The target is a bacterial aminopeptidase, possibly a single domain of it. Its binding site is a largely helical surface that mixes aromatic, aliphatic and charged side chains.

Target sequence: MSSHCAYSFADLYRAAYGGEPTREQLQELYALAQEQRNAVVREWVKRAGWETVDVRGTDGEVYASFGPKGSAACA

Starting antibody Fv: VH: EVQLVESGAEVVKPGASVKMSCKASGYTFTGSYMHWIKQTPGQGLEWIGAIDPYDGKTSYTQKFKVKATLTSDKSSSTAYMQLSSLTSEDSAVYFCARRKIINPGGLDYWGQGTSVTVSS VL: DIVMTQSPASLTVSLGQRATISCRASKSLSDEDLSYLHWYQQRPGQPPKLLIYLASNLASGVPARFNGSGSGTDFTLNIHPVEEEDAATYYCQHGEESPYTFGSGTKLEIK

The predicted pose of the binder on its target:
Amino acid sequence: MSSHCAYSFADLYRAAYGGEPTREQLQELYALAQEQRNAVVREWVKRAGWETVDVRGTDGEVYASFGPKGSAACA
Amino acid sequence: EVQLVESGAEVVKPGASVKMSCKASGYTFTGSYMHWIKQTPGQGLEWIGAIDPYDGKTSYTQKFKVKATLTSDKSSSTAYMQLSSLTSEDSAVYFCARRKIINPGGLDYWGQGTSVTVSS
Amino acid sequence: DIVMTQSPASLTVSLGQRATISCRASKSLSDEDLSYLHWYQQRPGQPPKLLIYLASNLASGVPARFNGSGSGTDFTLNIHPVEEEDAATYYCQHGEESPYTFGSGTKLEIK
Repeated sequence: MSSHCAYSFADLYRAAYGGEPTREQLQELYALAQEQRNAVVREWVKRAGWETVDVRGTDGEVYASFGPKGSAACA
Repeated sequence: EVQLVESGAEVVKPGASVKMSCKASGYTFTGSYMHWIKQTPGQGLEWIGAIDPYDGKTSYTQKFKVKATLTSDKSSSTAYMQLSSLTSEDSAVYFCARRKIINPGGLDYWGQGTSVTVSS
Repeated sequence: DIVMTQSPASLTVSLGQRATISCRASKSLSDEDLSYLHWYQQRPGQPPKLLIYLASNLASGVPARFNGSGSGTDFTLNIHPVEEEDAATYYCQHGEESPYTFGSGTKLEIK
């Protein structure tokens, strides 16, 4: 069992494409406008078979993130 | 610099097959989908299909499902399209073009085109 | 399949004036805040070149006199001021779903 409440963009890339992203690819992703980056993430989440997961931070706020289906159980 | 270099012009007879290539350089090959587009004089651009950079899955416009076969070779950074059972209607220029997997935008680099002439 | 309708099929514009090209999709190309509509320029004897992506974003190296707008099913490419090098055929394409079809093209001539 690996229950994760937060995943990096690199984790999502690996799940969606089965390969390691380059530093340049990650830099390019971060440079996108937020709405464009959101669209890329939605495409990758769908390709990976993942979902959006809400994560409660130590400050008590809920942050949206992405993870494998069933990741909500880690909360 | 990103480049897509397509194979040379083909003059072939009806009923033959042709396999053209699109060699990519200046970027990580698996970082982009490869699309193929047909252009005939007076008919504009027709989308043929695309090949997934990682698993090689393809999608096609229905018209081209039997006509075209898309493949790729990651080790040579080359995408291929084979056209089968050629007729005069297949005489056209064929472009390869890429879409980056980290960008939801359009086809940002295009090959120079491969001219196919089907003549009897 | 999403049908892409461009108008006009051709237009002639005086140097320095405005060219306006329309593209209509048979289905909405928009989600939350993006529209999956791209514009290409093809000069005679050349491959197409990306001008505008996601309705309104200039591709790298494209001059500011090109402007894309619209959402949903109706999109517009404006060129102002028109220059001699803009004589070309312009195509829209959607990125919503396979097959990623193109519009029929609009030929721009400069007089």

All structures and binding outcomes here come from computation, not experiment. H: and L: mark heavy- and light-chain residues, numbered sequentially along each chain; unprefixed residues belong to the target. Each variant is compared with the parent sequence, the best design up to that point.

## Variant 1: CDR-H3

H:R99Q and H:I101A, placed in the starting sequence, shift predicted binding very unfavorably. H:R99 forms a salt bridge with E43, and H:I101 packs against Y13 and Y17. Glutamine lacks the charge and alanine most of the bulk, so either could explain why the variant has no reliable binding pose.

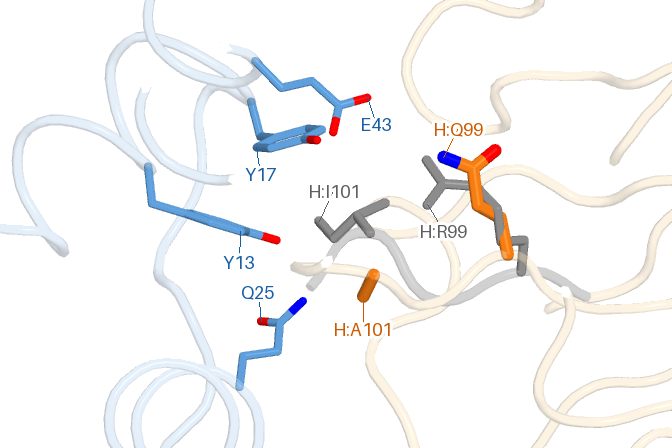
H:R99Q and H:I101A with Y13, Y17, Q25 and E43; in close-ups, old side chains are gray, new ones orange and target residues blue. The close-ups each come from a single predicted structure, whose polar contacts are dashed; the text goes by what most predictions agree on, which may be fewer bonds.

## Variant 2: CDR-H1 and CDR-H3

With H:Y33S and H:N103R in the binder, predicted affinity falls sharply. H:Y33 hydrogen-bonds to Y17, which serine is probably too short to reach. H:N103 only grazes V40, and arginine adds bulk there. No convincing complex emerges.

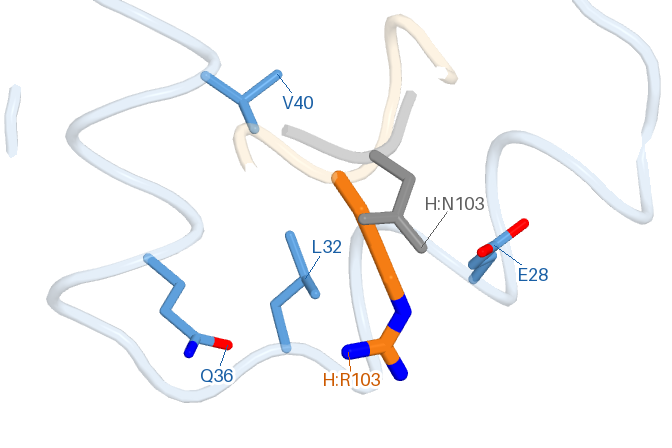
H:N103R with E28, L32, Q36 and V40.

## Variant 3: CDR-H3

In the H:I101N/H:I102F variant, the modelled interaction is strengthened. H:N101 stops packing on Y13 but keeps Y17 and the backbone hydrogen bond to W44. H:F102 meets Q25, E28 and W44 as isoleucine does, and its ring may suit the tryptophan better. Elsewhere, H:N103 gains a hydrogen bond to E28, and H:Y54 leaves Y13 for G18 and the Y17 backbone. The credit cannot be divided, and both substitutions enter the parent sequence.

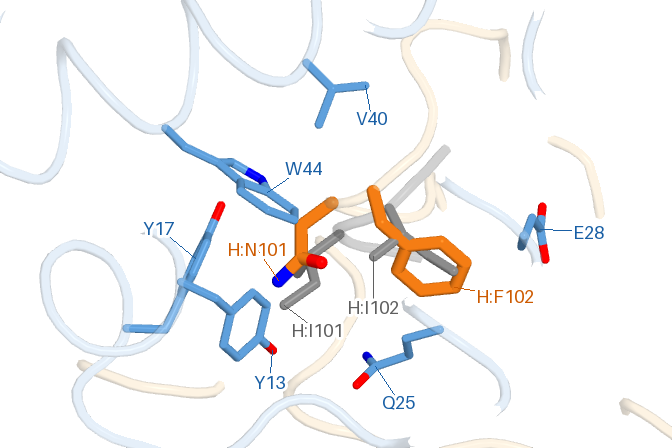
H:I101N and H:I102F with Y13, Y17, Q25, E28, V40 and W44.

## Variant 4: CDR-H2 and CDR-L1

With H:D55V and L:Y36F, the binder is predicted to hold the target more loosely. The H:D55 salt bridge to R47 gives way to a glancing valine contact, while L:36 only brushes A39 with either ring. A hydrophobic residue may be poorly suited beside R47, though the lost tyrosine hydroxyl could also contribute.

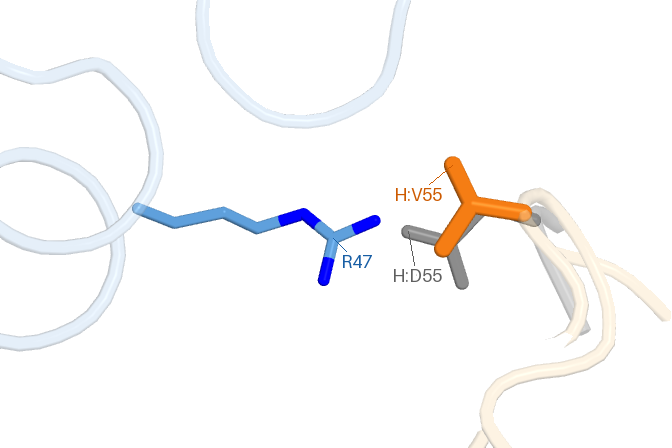
H:D55V with R47.

## Variant 5: CDR-H3

The computed affinity of the H:N101I/H:F102L variant is far lower than that of the parent sequence. Isoleucine regains Y13, leucine adds L29 to the partners of H:102, and L:D31 gains a salt bridge with R42. However, the hydrogen bonds from H:N103 to E28 and from H:Y54 to the Y17 backbone disappear, as does H:K100 packing on E28. The added aliphatic contact apparently does not compensate.

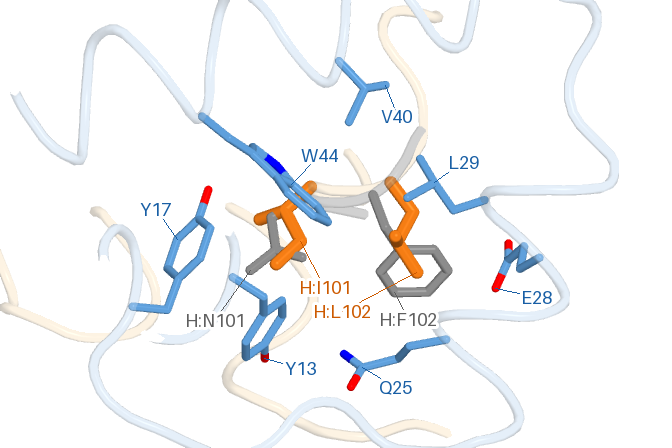
H:N101I and H:F102L with Y13, Y17, Q25, E28, L29, V40 and W44.

## Variant 6: CDR-H1 and CDR-H3

H:Y33V and H:N103L shift modelled binding strongly for the worse, leaving no dependable pose. In the parent sequence, H:Y33 hydrogen-bonds to both Y17 and E43, and H:N103 to E28. Neither hydrocarbon side chain can make such bonds.

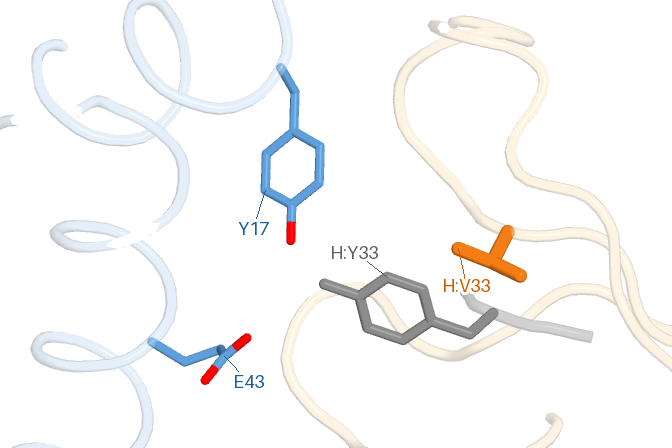
H:Y33V with Y17 and E43.

## Variant 7: CDR-H1 and CDR-H2

When H:T28Y and H:D52W are introduced, expected affinity drops steeply. H:T28 lies at the edge of the site, near T22 and Q25, whereas H:D52 pairs with R47. Tryptophan removes that charge pair, and either ring may crowd the interface. The variant cannot be placed with confidence.

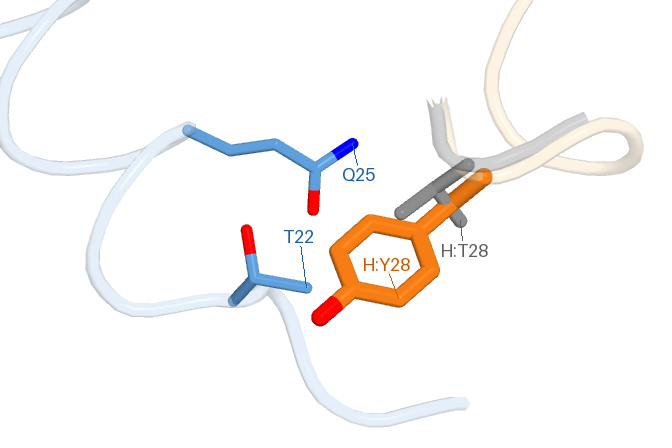
H:T28Y, laid onto the earlier design's pose, with T22 and Q25.

## Variant 8: CDR-H2 and light framework

In the H:Y54T/L:Y53K variant, the predicted interaction is roughly preserved. Threonine still packs on Y17 but gives up the tyrosine's G18 packing and its hydrogen bonds to the backbone of Y17 and G18. L:K53 loses a marginal contact with Q36. Both rings seem dispensable, but the parent sequence is retained.

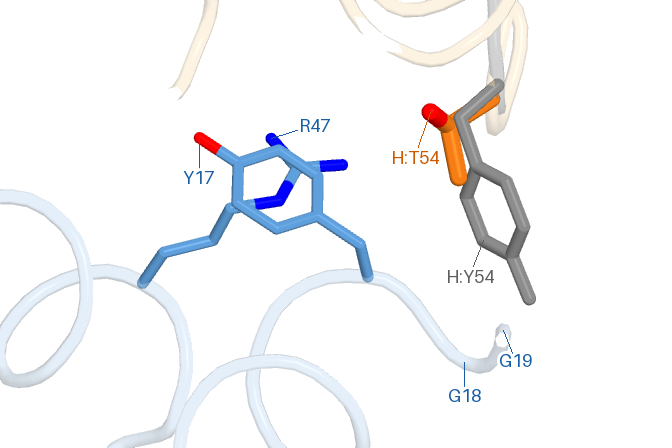
H:Y54T with Y17, G18, G19 and R47.

## Variant 9: CDR-H1 and CDR-H3

Carrying H:Y33L and H:P104V, the binder is modelled as binding much more loosely, with no settled pose. Leucine cannot hydrogen-bond to Y17 or E43. H:P104 rests on Q36, A39 and V40; valine is also nonpolar but lacks the ring that may hold the loop in shape.

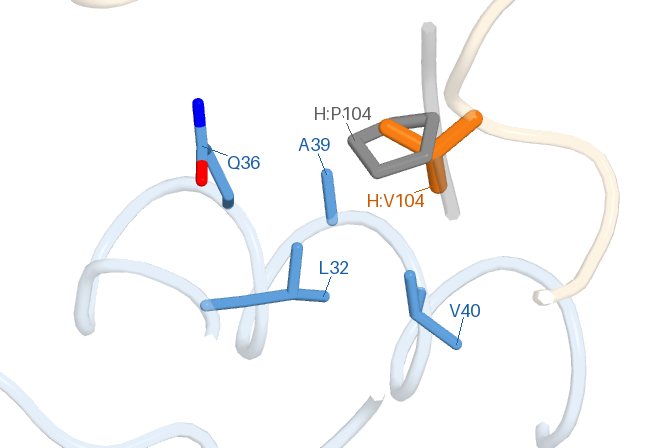
H:P104V with L32, Q36, A39 and V40.

## Variant 10: CDR-H2 and CDR-H3

Predicted affinity for the H:D52F/H:R99N variant is much lower than for the parent sequence. Neutral side chains replace the partners of R47 and E43, respectively. Losing these salt bridges plausibly explains the absence of a credible complex, although their separate roles are unresolved.

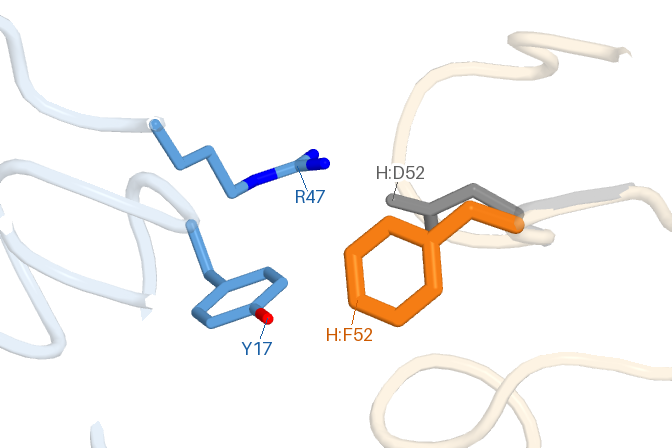
H:D52F, laid onto the earlier design's pose, with Y17 and R47.

## Variant 11: CDR-H1 and CDR-H3

H:G31D and H:K100R together shift computed binding unfavorably. Aspartate turns slight contact with Y13 and Q25 into a hydrogen bond to Q25, and H:F102 gains Y13. Arginine keeps the E28 salt bridge but not the lysine's packing, and H:N103 loses its bond to E28. The fit around E28 may therefore matter beyond charge alone.

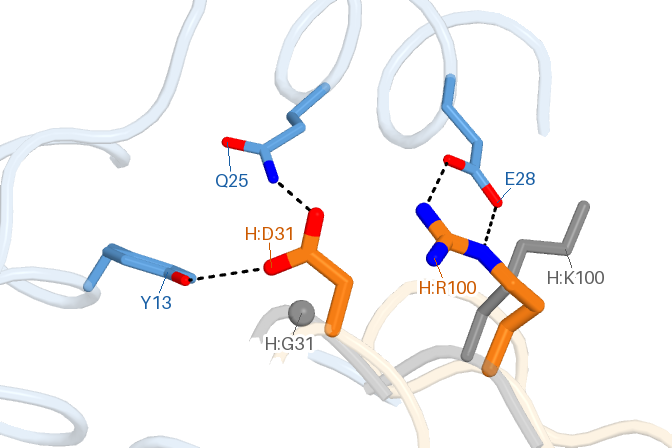
H:G31D and H:K100R with Y13, Q25 and E28.

## Variant 12: CDR-H1 and CDR-L1

On introducing H:Y33N and L:L34F, predicted affinity falls a long way, and the pose becomes uncertain. Asparagine is polar but probably too short to link Y17 and E43. L:L34 packs against E35 and Q36, where a larger, rigid ring may fit poorly.

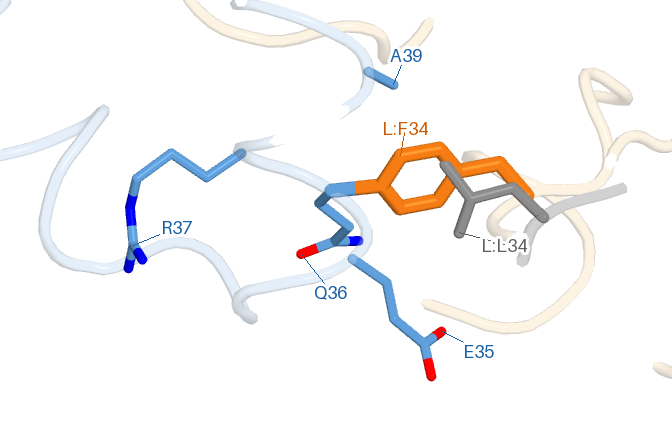
L:L34F with E35, Q36, R37 and A39.

## Variant 13: CDR-H1 and CDR-H3

In the H:Y33K/H:N103P variant, the modelled interaction is greatly weakened. Lysine could in principle pair with E43, but it lacks the rigid ring that positions the tyrosine hydroxyl. Proline cannot donate the hydrogen bond to E28 and may distort CDR-H3. No trustworthy pose results.

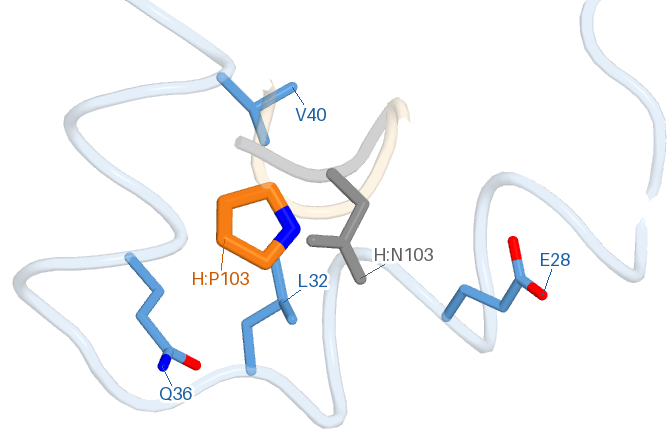
H:N103P with E28, L32, Q36 and V40.

## Variant 14: CDR-H3

With H:N101S and H:P104Q, the binder is expected to bind far more loosely and has no well-defined pose. Serine offers less surface to Y17 than asparagine, and glutamine puts a flexible polar group against A39 and V40. The backbone bond from H:101 to W44 could also suffer if the loop shifts.

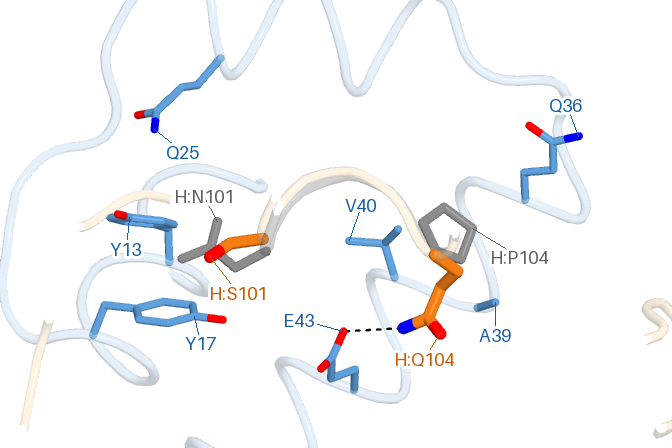
H:N101S and H:P104Q with Y13, Y17, Q25, Q36, A39, V40 and E43.

## Variant 15: CDR-H1 and CDR-H3

Relative to the parent sequence, the H:Y33H/H:F102L variant has far lower computed affinity. Histidine is aromatic and polar but has less reach toward Y17 and E43, and leucine removes the ring beside W44. Variant 5 retains a pose with H:L102 and this one does not, which suggests that the loss of H:Y33 contributes.

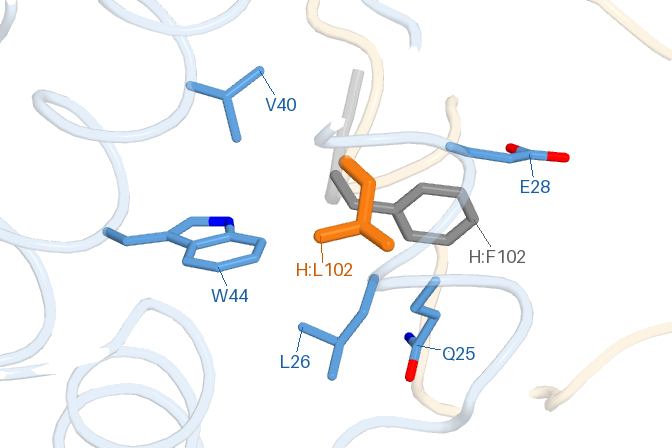
H:F102L with Q25, L26, E28, V40 and W44.

## Variant 16: CDR-H2

H:Y54N and H:D55E, placed in the parent sequence, shift predicted binding favorably. H:N54 keeps only the packing on Y17, and H:E55 trades the R47 salt bridge for a faint contact with Y17. Meanwhile, H:Y33 and H:D52 gain packing on Y17, H:N101 hydrogen-bonds to Y13, and H:F102 comes off E28. The smaller H:54 side chain may let its neighbors settle around Y17, though threonine brings no such gain in variant 8, so H:E55 may share the credit. The lost salt bridge is evidently not essential in the model. Both substitutions are kept.

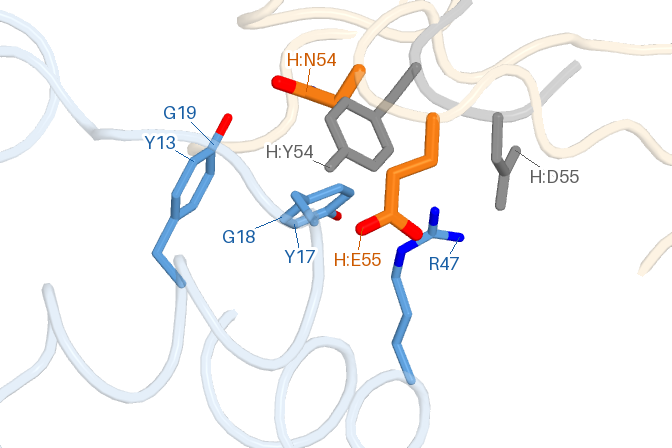
H:Y54N and H:D55E with Y13, Y17, G18, G19 and R47.

## The final design

Variant 16 is the best design, differing from the start by H:Y54N, H:D55E, H:I101N and H:I102F. Its predicted binding is far better than that of the starting sequence, and its modelled interface is moderately confident.

Final sequence: VH: EVQLVESGAEVVKPGASVKMSCKASGYTFTGSYMHWIKQTPGQGLEWIGAIDPNEGKTSYTQKFKVKATLTSDKSSSTAYMQLSSLTSEDSAVYFCARRKNFNPGGLDYWGQGTSVTVSS VL: DIVMTQSPASLTVSLGQRATISCRASKSLSDEDLSYLHWYQQRPGQPPKLLIYLASNLASGVPARFNGSGSGTDFTLNIHPVEEEDAATYYCQHGEESPYTFGSGTKLEIK

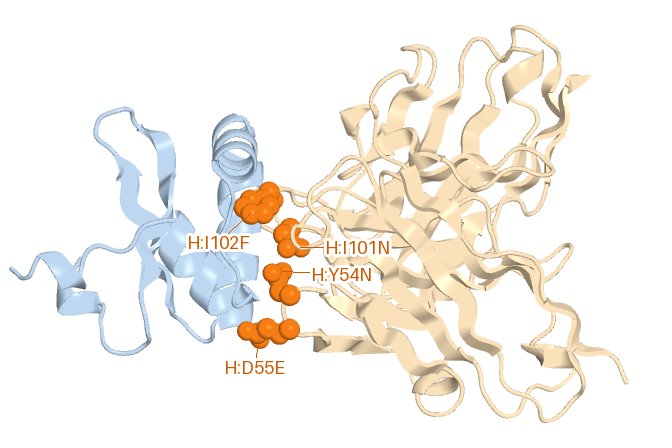
The whole final complex, with the target pale blue, the binder pale orange and side chains that differ from the start as orange spheres.

## What the predictions favor

Every substitution is tested in a pair, so preferences at single positions are inferences. The most consistent is tyrosine at H:33, linking Y17 and E43: all variants that replace it lose their pose.

In CDR-H3, the predictions favor asparagine at H:101 against Y13 and Y17, together with phenylalanine at H:102 against Y13, P21, Q25 and W44. They also favor retaining H:N103 and the compact H:P104 over Q36, A39 and V40. Complementary charges surround this core, with H:D52 meeting R47, H:R99 meeting E43, H:K100 meeting E28 and L:D31 meeting R42, while L:L34 packs on E35 and Q36. CDR-H2 accepts a small polar residue at H:54 and, alongside asparagine there, glutamate at H:55.

The predictions argue against replacing H:Y33, neutralizing H:D52 or H:R99, putting bulky rings at H:52, and exchanging the asparagine and phenylalanine at H:101 and H:102 for aliphatic residues.